Student: What surface of the target does the binder cover?

Tutor: An acidic helix, the loops beside it and nearby hydrophobic strand residues of a DUF2288 family protein from Gammaproteobacteria. The binder is a nanobody.

Student: Here is the target: MTDDLSQLIAEEKAKILAQTALIDWPALEKFYAQGKIILVDQSVNLVDVAYHLTLNNDDVIEQLISAELLTREFNPQAKRWHETQQQVWCVVIKPWVLVQATKD

And the starting nanobody: EVQLQESGGGLVQAGGSLRLSCAASGRSIRAYLMGWFRQAPGKEREFVAEISVLGSVTYYADSVKGRFTISRDNAKNTVYLQMNSLKPEDTAVYYCAARSWVRPLYKYWGQGTQVTVSS

Predicted complex (target, then binder):
Amino acid sequence: MTDDLSQLIAEEKAKILAQTALIDWPALEKFYAQGKIILVDQSVNLVDVAYHLTLNNDDVIEQLISAELLTREFNPQAKRWHETQQQVWCVVIKPWVLVQATKD
Amino acid sequence: EVQLQESGGGLVQAGGSLRLSCAASGRSIRAYLMGWFRQAPGKEREFVAEISVLGSVTYYADSVKGRFTISRDNAKNTVYLQMNSLKPEDTAVYYCAARSWVRPLYKYWGQGTQVTVSS
Repeated sequence: MTDDLSQLIAEEKAKILAQTALIDWPALEKFYAQGKIILVDQSVNLVDVAYHLTLNNDDVIEQLISAELLTREFNPQAKRWHETQQQVWCVVIKPWVLVQATKD
Repeated sequence: EVQLQESGGGLVQAGGSLRLSCAASGRSIRAYLMGWFRQAPGKEREFVAEISVLGSVTYYADSVKGRFTISRDNAKNTVYLQMNSLKPEDTAVYYCAARSWVRPLYKYWGQGTQVTVSS
């Protein structure tokens, strides 16, 4: 029972990982202007966040928002990314575009 | 999980004013949009007001626009509804509610506070 669930979770996360790409920030700026981008803090796993979002696991997502690990408004960071032509990790979980800085 | 508790309801004469408070616990409301709804006997629950996460944007039902003001104090974890120029039609149980910006539907609800407006 728990092994079957773990396998399903791993398979779904692998699908999300396969959809994750490194994208130049200027290519995403229109989505930021539309309010469609969620910035994921570097301290959390991007694929894990995307997974919870696909499940509508709102309790986990709300905890991350409350901890300021997810945000939609990051104008200072977006300006810096524009200036530096930053690449970011990106995965689309409709209607959202999740992004994360590449720095570890 | 957010727990919401309304207070400040009561009996008031038409034309009077009343201020409702909604105290939140469990989590800070800073991450949530907050709203007020009401339900009169025999009617469906209806939207009254909503305030954005930062408090900069407010929305009101047409029936209360200009008379009611929603506000929030994130430091006190509290949301308010100032109700002026009250009418008998405003008689209802008033509910505080919260939603995250990720979803459009309100998830957390208070138990409600009765407001009765006499003519």

Tutor: Numbering is sequential along each chain, not by an antibody scheme. Structures and binding effects alike are computed, not measured. Each step mutates the reference, the best nanobody so far.

Student: Would V to I at position 102 with K to I at 107, both in CDR3, outcompete the starting design?

Tutor: No, it is predicted to lose. V102 rests against target I61, and K107 forms a salt bridge with target E62. The variant has no reliable pose, so either extra bulk or lost charge could be responsible.

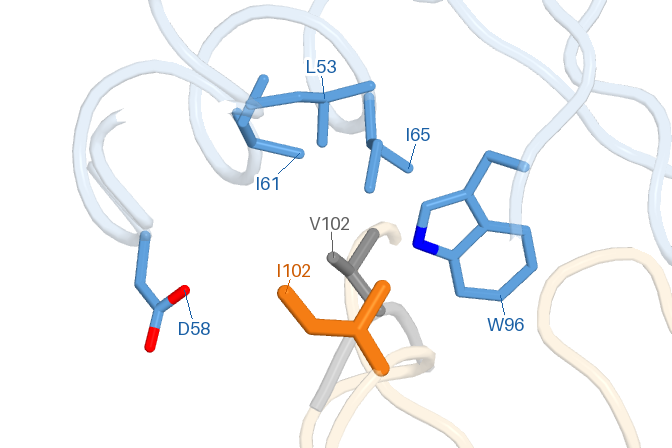
V to I at 102 near target I61 and W96, with the old side chain gray, the new orange and target residues blue. The close-ups each come from a single predicted structure, whose polar contacts are dashed; the text counts only contacts that most of the models share.

Student: Sum up the effect of R to H at 103 with K to G at 107.

Tutor: Greatly reduced predicted binding. R103 hydrogen-bonds to target N56 and pairs with target D58. Both mutations remove positive charge facing acidic residues, and no dependable pose emerges.

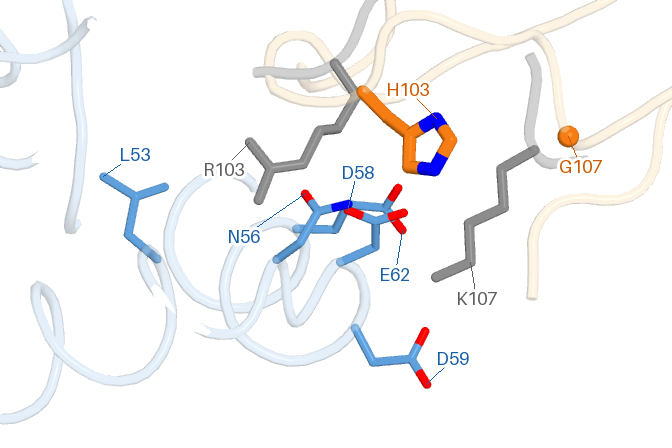
R to H at 103 and K to G at 107, with target N56, D58 and E62.

Student: Would R to N at 103 alone be expected to raise or lower binding?

Tutor: It is predicted to lower it sharply, again without a settled pose. Asparagine can hydrogen-bond, but presumably lacks the reach and charge that target D58 favors.

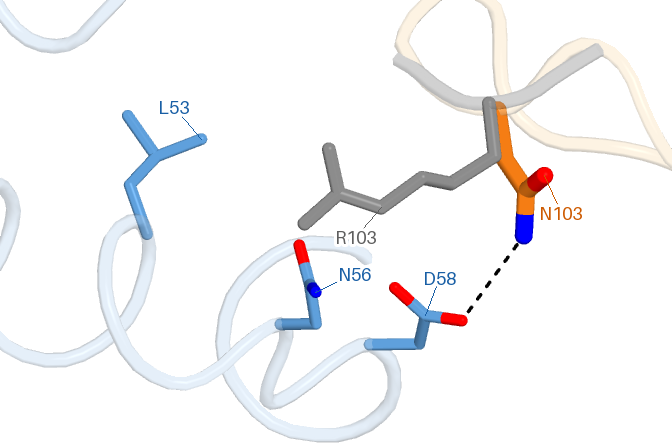
R to N at 103, with target L53, N56 and D58.

Student: Is W to M at 101, in CDR3, an upgrade?

Tutor: Yes, a predicted upgrade, and the new reference. Tryptophan lies against target I38, I65, T71, R72 and W96. Methionine gives up W96, but adds L70 and a backbone hydrogen bond to R72. Binder S52 and V53 gain hydrogen bonds to target E73, while a few contacts drop out, including binder R30's salt bridge to target E68. The slimmer, flexible side chain may let the nanobody settle differently.

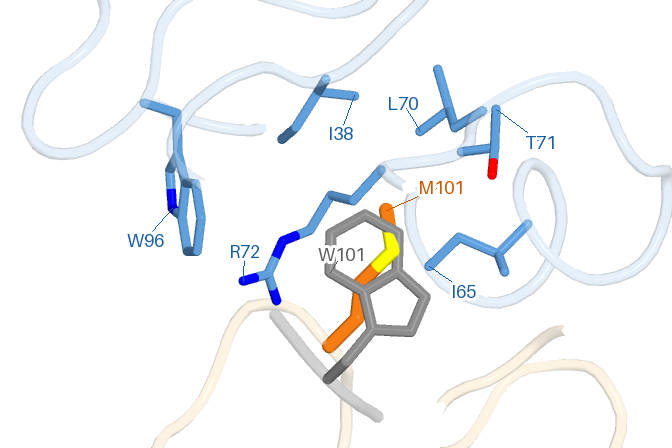
W to M at 101, with target I38, I65, L70, R72 and W96.

Student: Which way does predicted binding move with S to N at 56, in CDR2?

Tutor: Steeply downward, as modelled. Serine hydrogen-bonds to target E73 through both backbone and side chain. Asparagine yields no trustworthy pose, perhaps being too long for that arrangement.

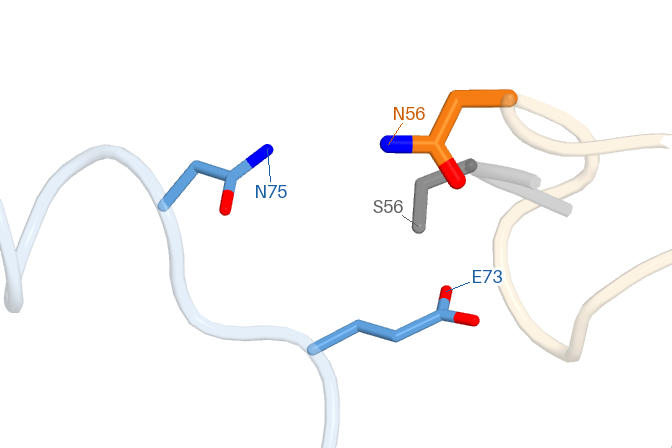
S to N at 56, with target E73 and N75.

Student: What's the outcome of S to T at 52, also in CDR2?

Tutor: No meaningful predicted shift, so serine stays. Both hydrogen-bond to target E73, suggesting that the hydroxyl matters and an extra methyl is tolerated.

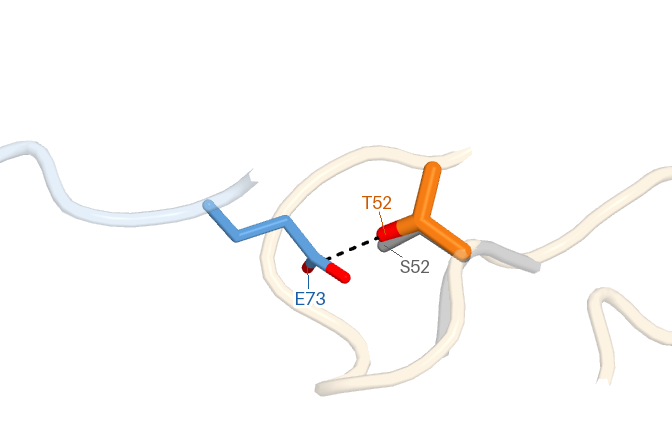
S to T at 52, with target E73.

Student: Would S to T at 100 with V to T at 102 beat the reference?

Tutor: No, it is predicted to lose badly. S100 only grazes target E62, while V102 now sits against target I61 and W96. No clear pose remains. A hydroxyl in that hydrophobic spot may be costly, though position 100 could contribute.

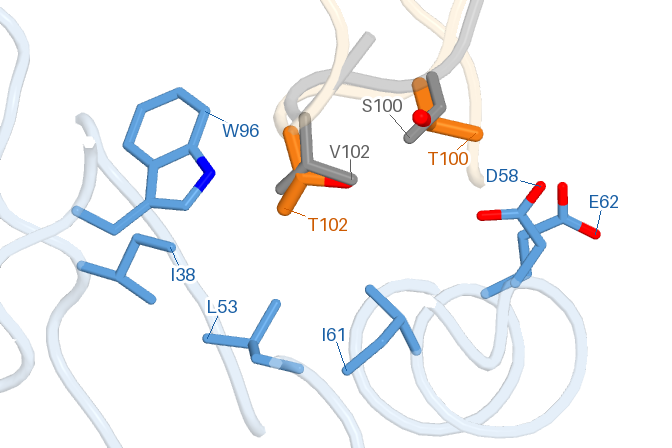
S to T at 100 and V to T at 102, with target I61, E62 and W96.

Student: How would you summarize L to V at 54 with V to S at 102?

Tutor: Much weaker predicted binding. L54, in CDR2, leans on target E73 and hydrogen-bonds to it through the backbone. The pose becomes uncertain. Polarity at 102 is again suspect, but is not isolated.

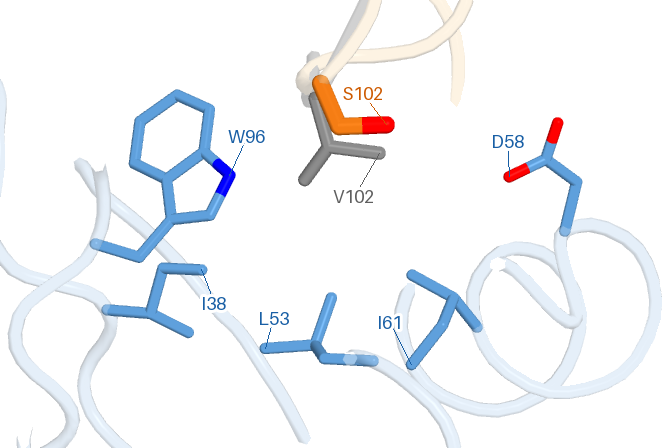
V to S at 102, overlaid on the earlier pose, with target I61 and W96.

Student: Is R to K at 27, in CDR1, with V to Y at 57, in CDR2, expected to raise or lower binding?

Tutor: Raise it, by prediction, and both carry forward. Lysine keeps arginine's salt bridge to target E62 but loses the one to D59. Where valine just brushes target E73, tyrosine lies against it and hydrogen-bonds to target N75. Binder S56 also nestles against E73. Tyrosine's reach looks helpful, though neither mutation can claim sole credit.

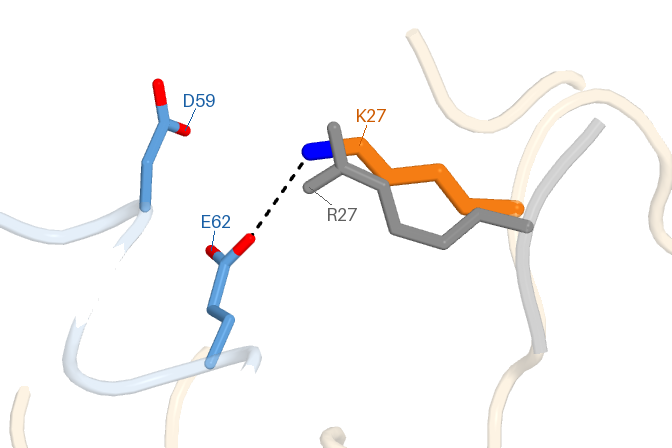
R to K at 27, with target D59 and E62.

Student: Is S to I at 52 with Y to F at 57 an upgrade?

Tutor: No, a large predicted downgrade, with no convincing pose. Each removes a hydroxyl, one bonding to target E73 and the other to target N75, which may explain it.

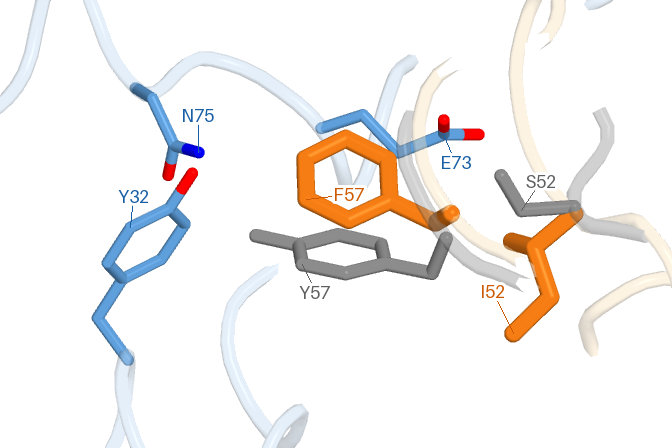
S to I at 52 and Y to F at 57, overlaid on the earlier pose, with target E73 and N75.

Student: In which direction do V to M at 102 and R to N at 103 take modelled binding?

Tutor: Far downward, by prediction. Methionine adds target I38 and L53 to valine's contacts, but asparagine loses arginine's hold on target N56 and D58. Binder M101 also slips off target L70 and T71. Since the mutation at 103 fares badly alone, it is the likelier cause.

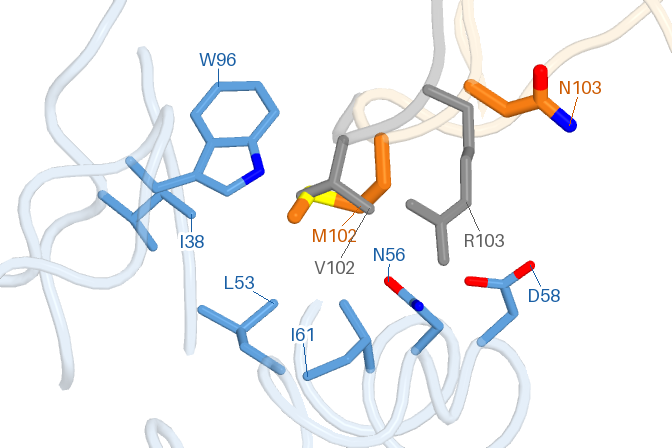
V to M at 102 and R to N at 103, with target I38, L53, N56 and D58.

Student: What comes of R to L at 30, in CDR1, with L to H at 54?

Tutor: A large predicted reduction. In this reference, R30 again pairs with target E68, whereas leucine merely skims target I65 and S66. Histidine preserves L54's contacts with target E73, so suspicion falls on the lost salt bridge.

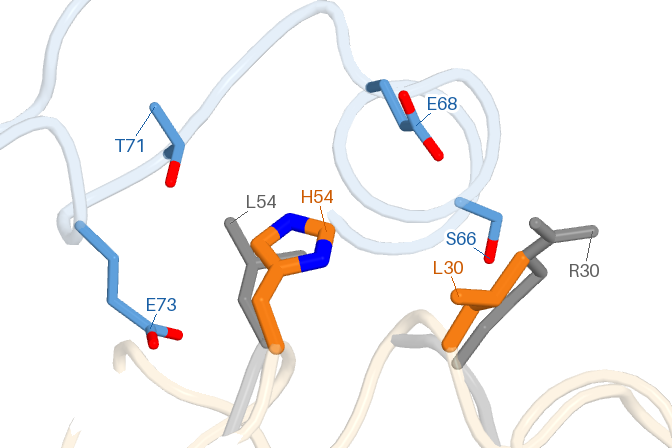
R to L at 30 and L to H at 54, with target S66, E68 and E73.

Student: Could A to D at 31 outcompete the reference?

Tutor: No, it is expected to fall far behind. This CDR1 alanine tucks against target E62 and I65. Aspartate gives no stable pose, probably because it puts negative charge beside an acid and a hydrophobic residue.

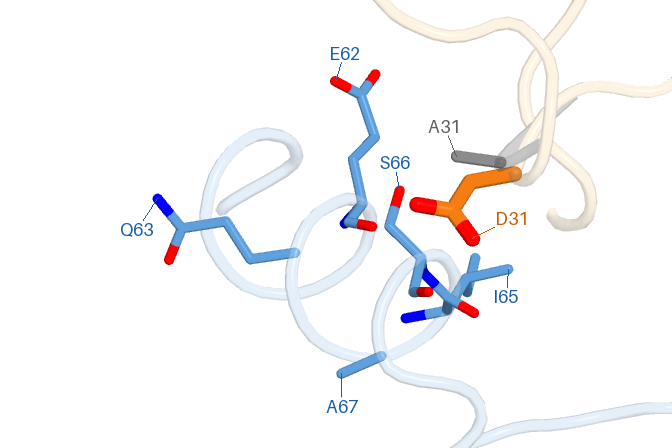
A to D at 31, overlaid on the earlier pose, with target E62, I65 and S66.

Student: Sum up R to P at 30 with Y to F at 57.

Tutor: Strongly reduced binding, as computed. Proline forfeits the salt bridge to target E68 and hardly meets target I65. Phenylalanine still covers target E73 but cannot hydrogen-bond to N75. Either loss could matter.

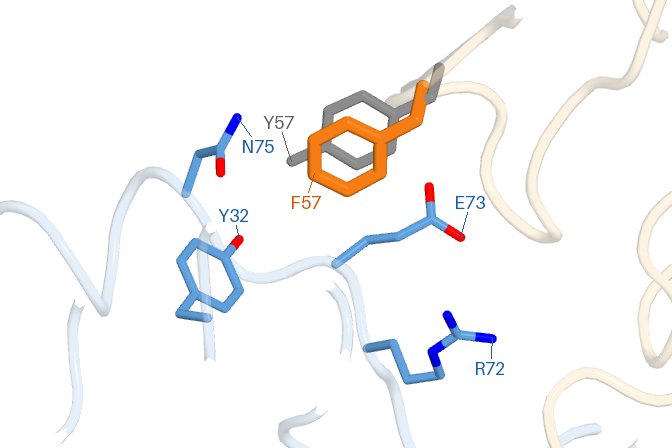
Y to F at 57, with target E73 and N75.

Student: Would Y to N at 32 with L to F at 54 be predicted to raise or lower binding?

Tutor: Lower it greatly, as modelled. Binder Y32, in CDR1, presses on target E62 and hydrogen-bonds to it. Asparagine may fall short, or phenylalanine may crowd target E73, but without a credible pose the cause stays open.

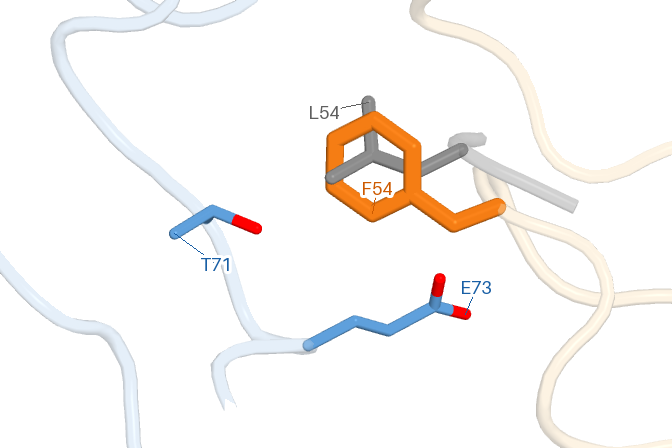
L to F at 54, with target T71 and E73.

Student: Is L to K at 54 with L to E at 105, in CDR3, an upgrade?

Tutor: Yes, a predicted upgrade, and both are kept. Lysine retains leucine's packing and backbone hydrogen bond with target E73, and neither residue at 105 consistently touches the target. The contacts don't explain the gain. Positive charge near E73 might help, though no salt bridge appears.

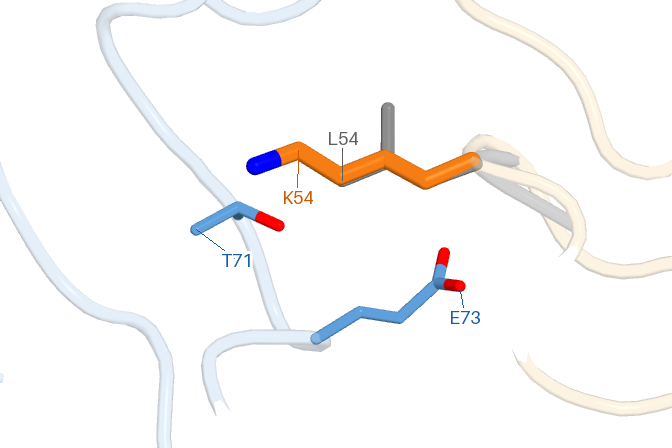
L to K at 54, with target T71 and E73.

Student: Which design is best overall?

Tutor: This last one, with K27, K54, Y57, M101 and E105. It is predicted to bind far better than the start, with moderate confidence in the interface.

Its sequence is: EVQLQESGGGLVQAGGSLRLSCAASGKSIRAYLMGWFRQAPGKEREFVAEISVKGSYTYYADSVKGRFTISRDNAKNTVYLQMNSLKPEDTAVYYCAARSMVRPEYKYWGQGTQVTVSS

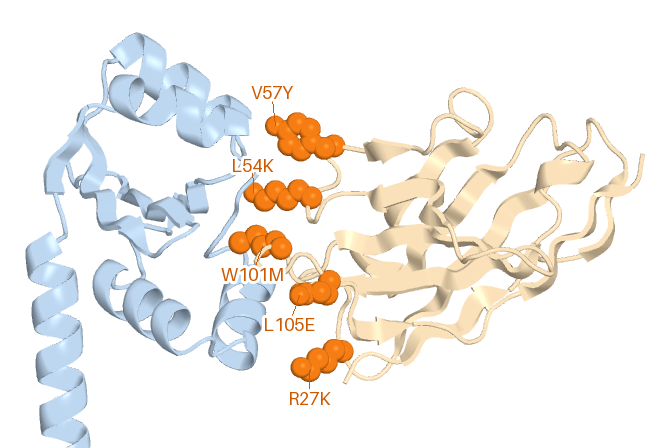
The final complex, with the target pale blue, the binder pale orange and mutated side chains as orange spheres.

Student: So what does this target want from a binder?

Tutor: The predictions favor hydrophobic CDR3 residues surrounded by polar contacts. Flexible methionine at binder position 101 suits target I38, I65 and L70, with valine at 102 against target W96. Arginine at 103 reaches target N56 and D58.

In CDR1, they favor positive residues at 27 and 30 for target E62 and E68, with small alanine at 31 and tyrosine at 32. CDR2 holds target E73 through backbone bonds and small hydroxyl side chains at 52 and 56, while tyrosine at 57 reaches target N75.

The clearest things to avoid are asparagine at 56 or 103 and aspartate at 31. Polar residues at 102, or losing the charge at 30 or the hydroxyl at 57, also look unfavorable, though that evidence comes only from paired mutations.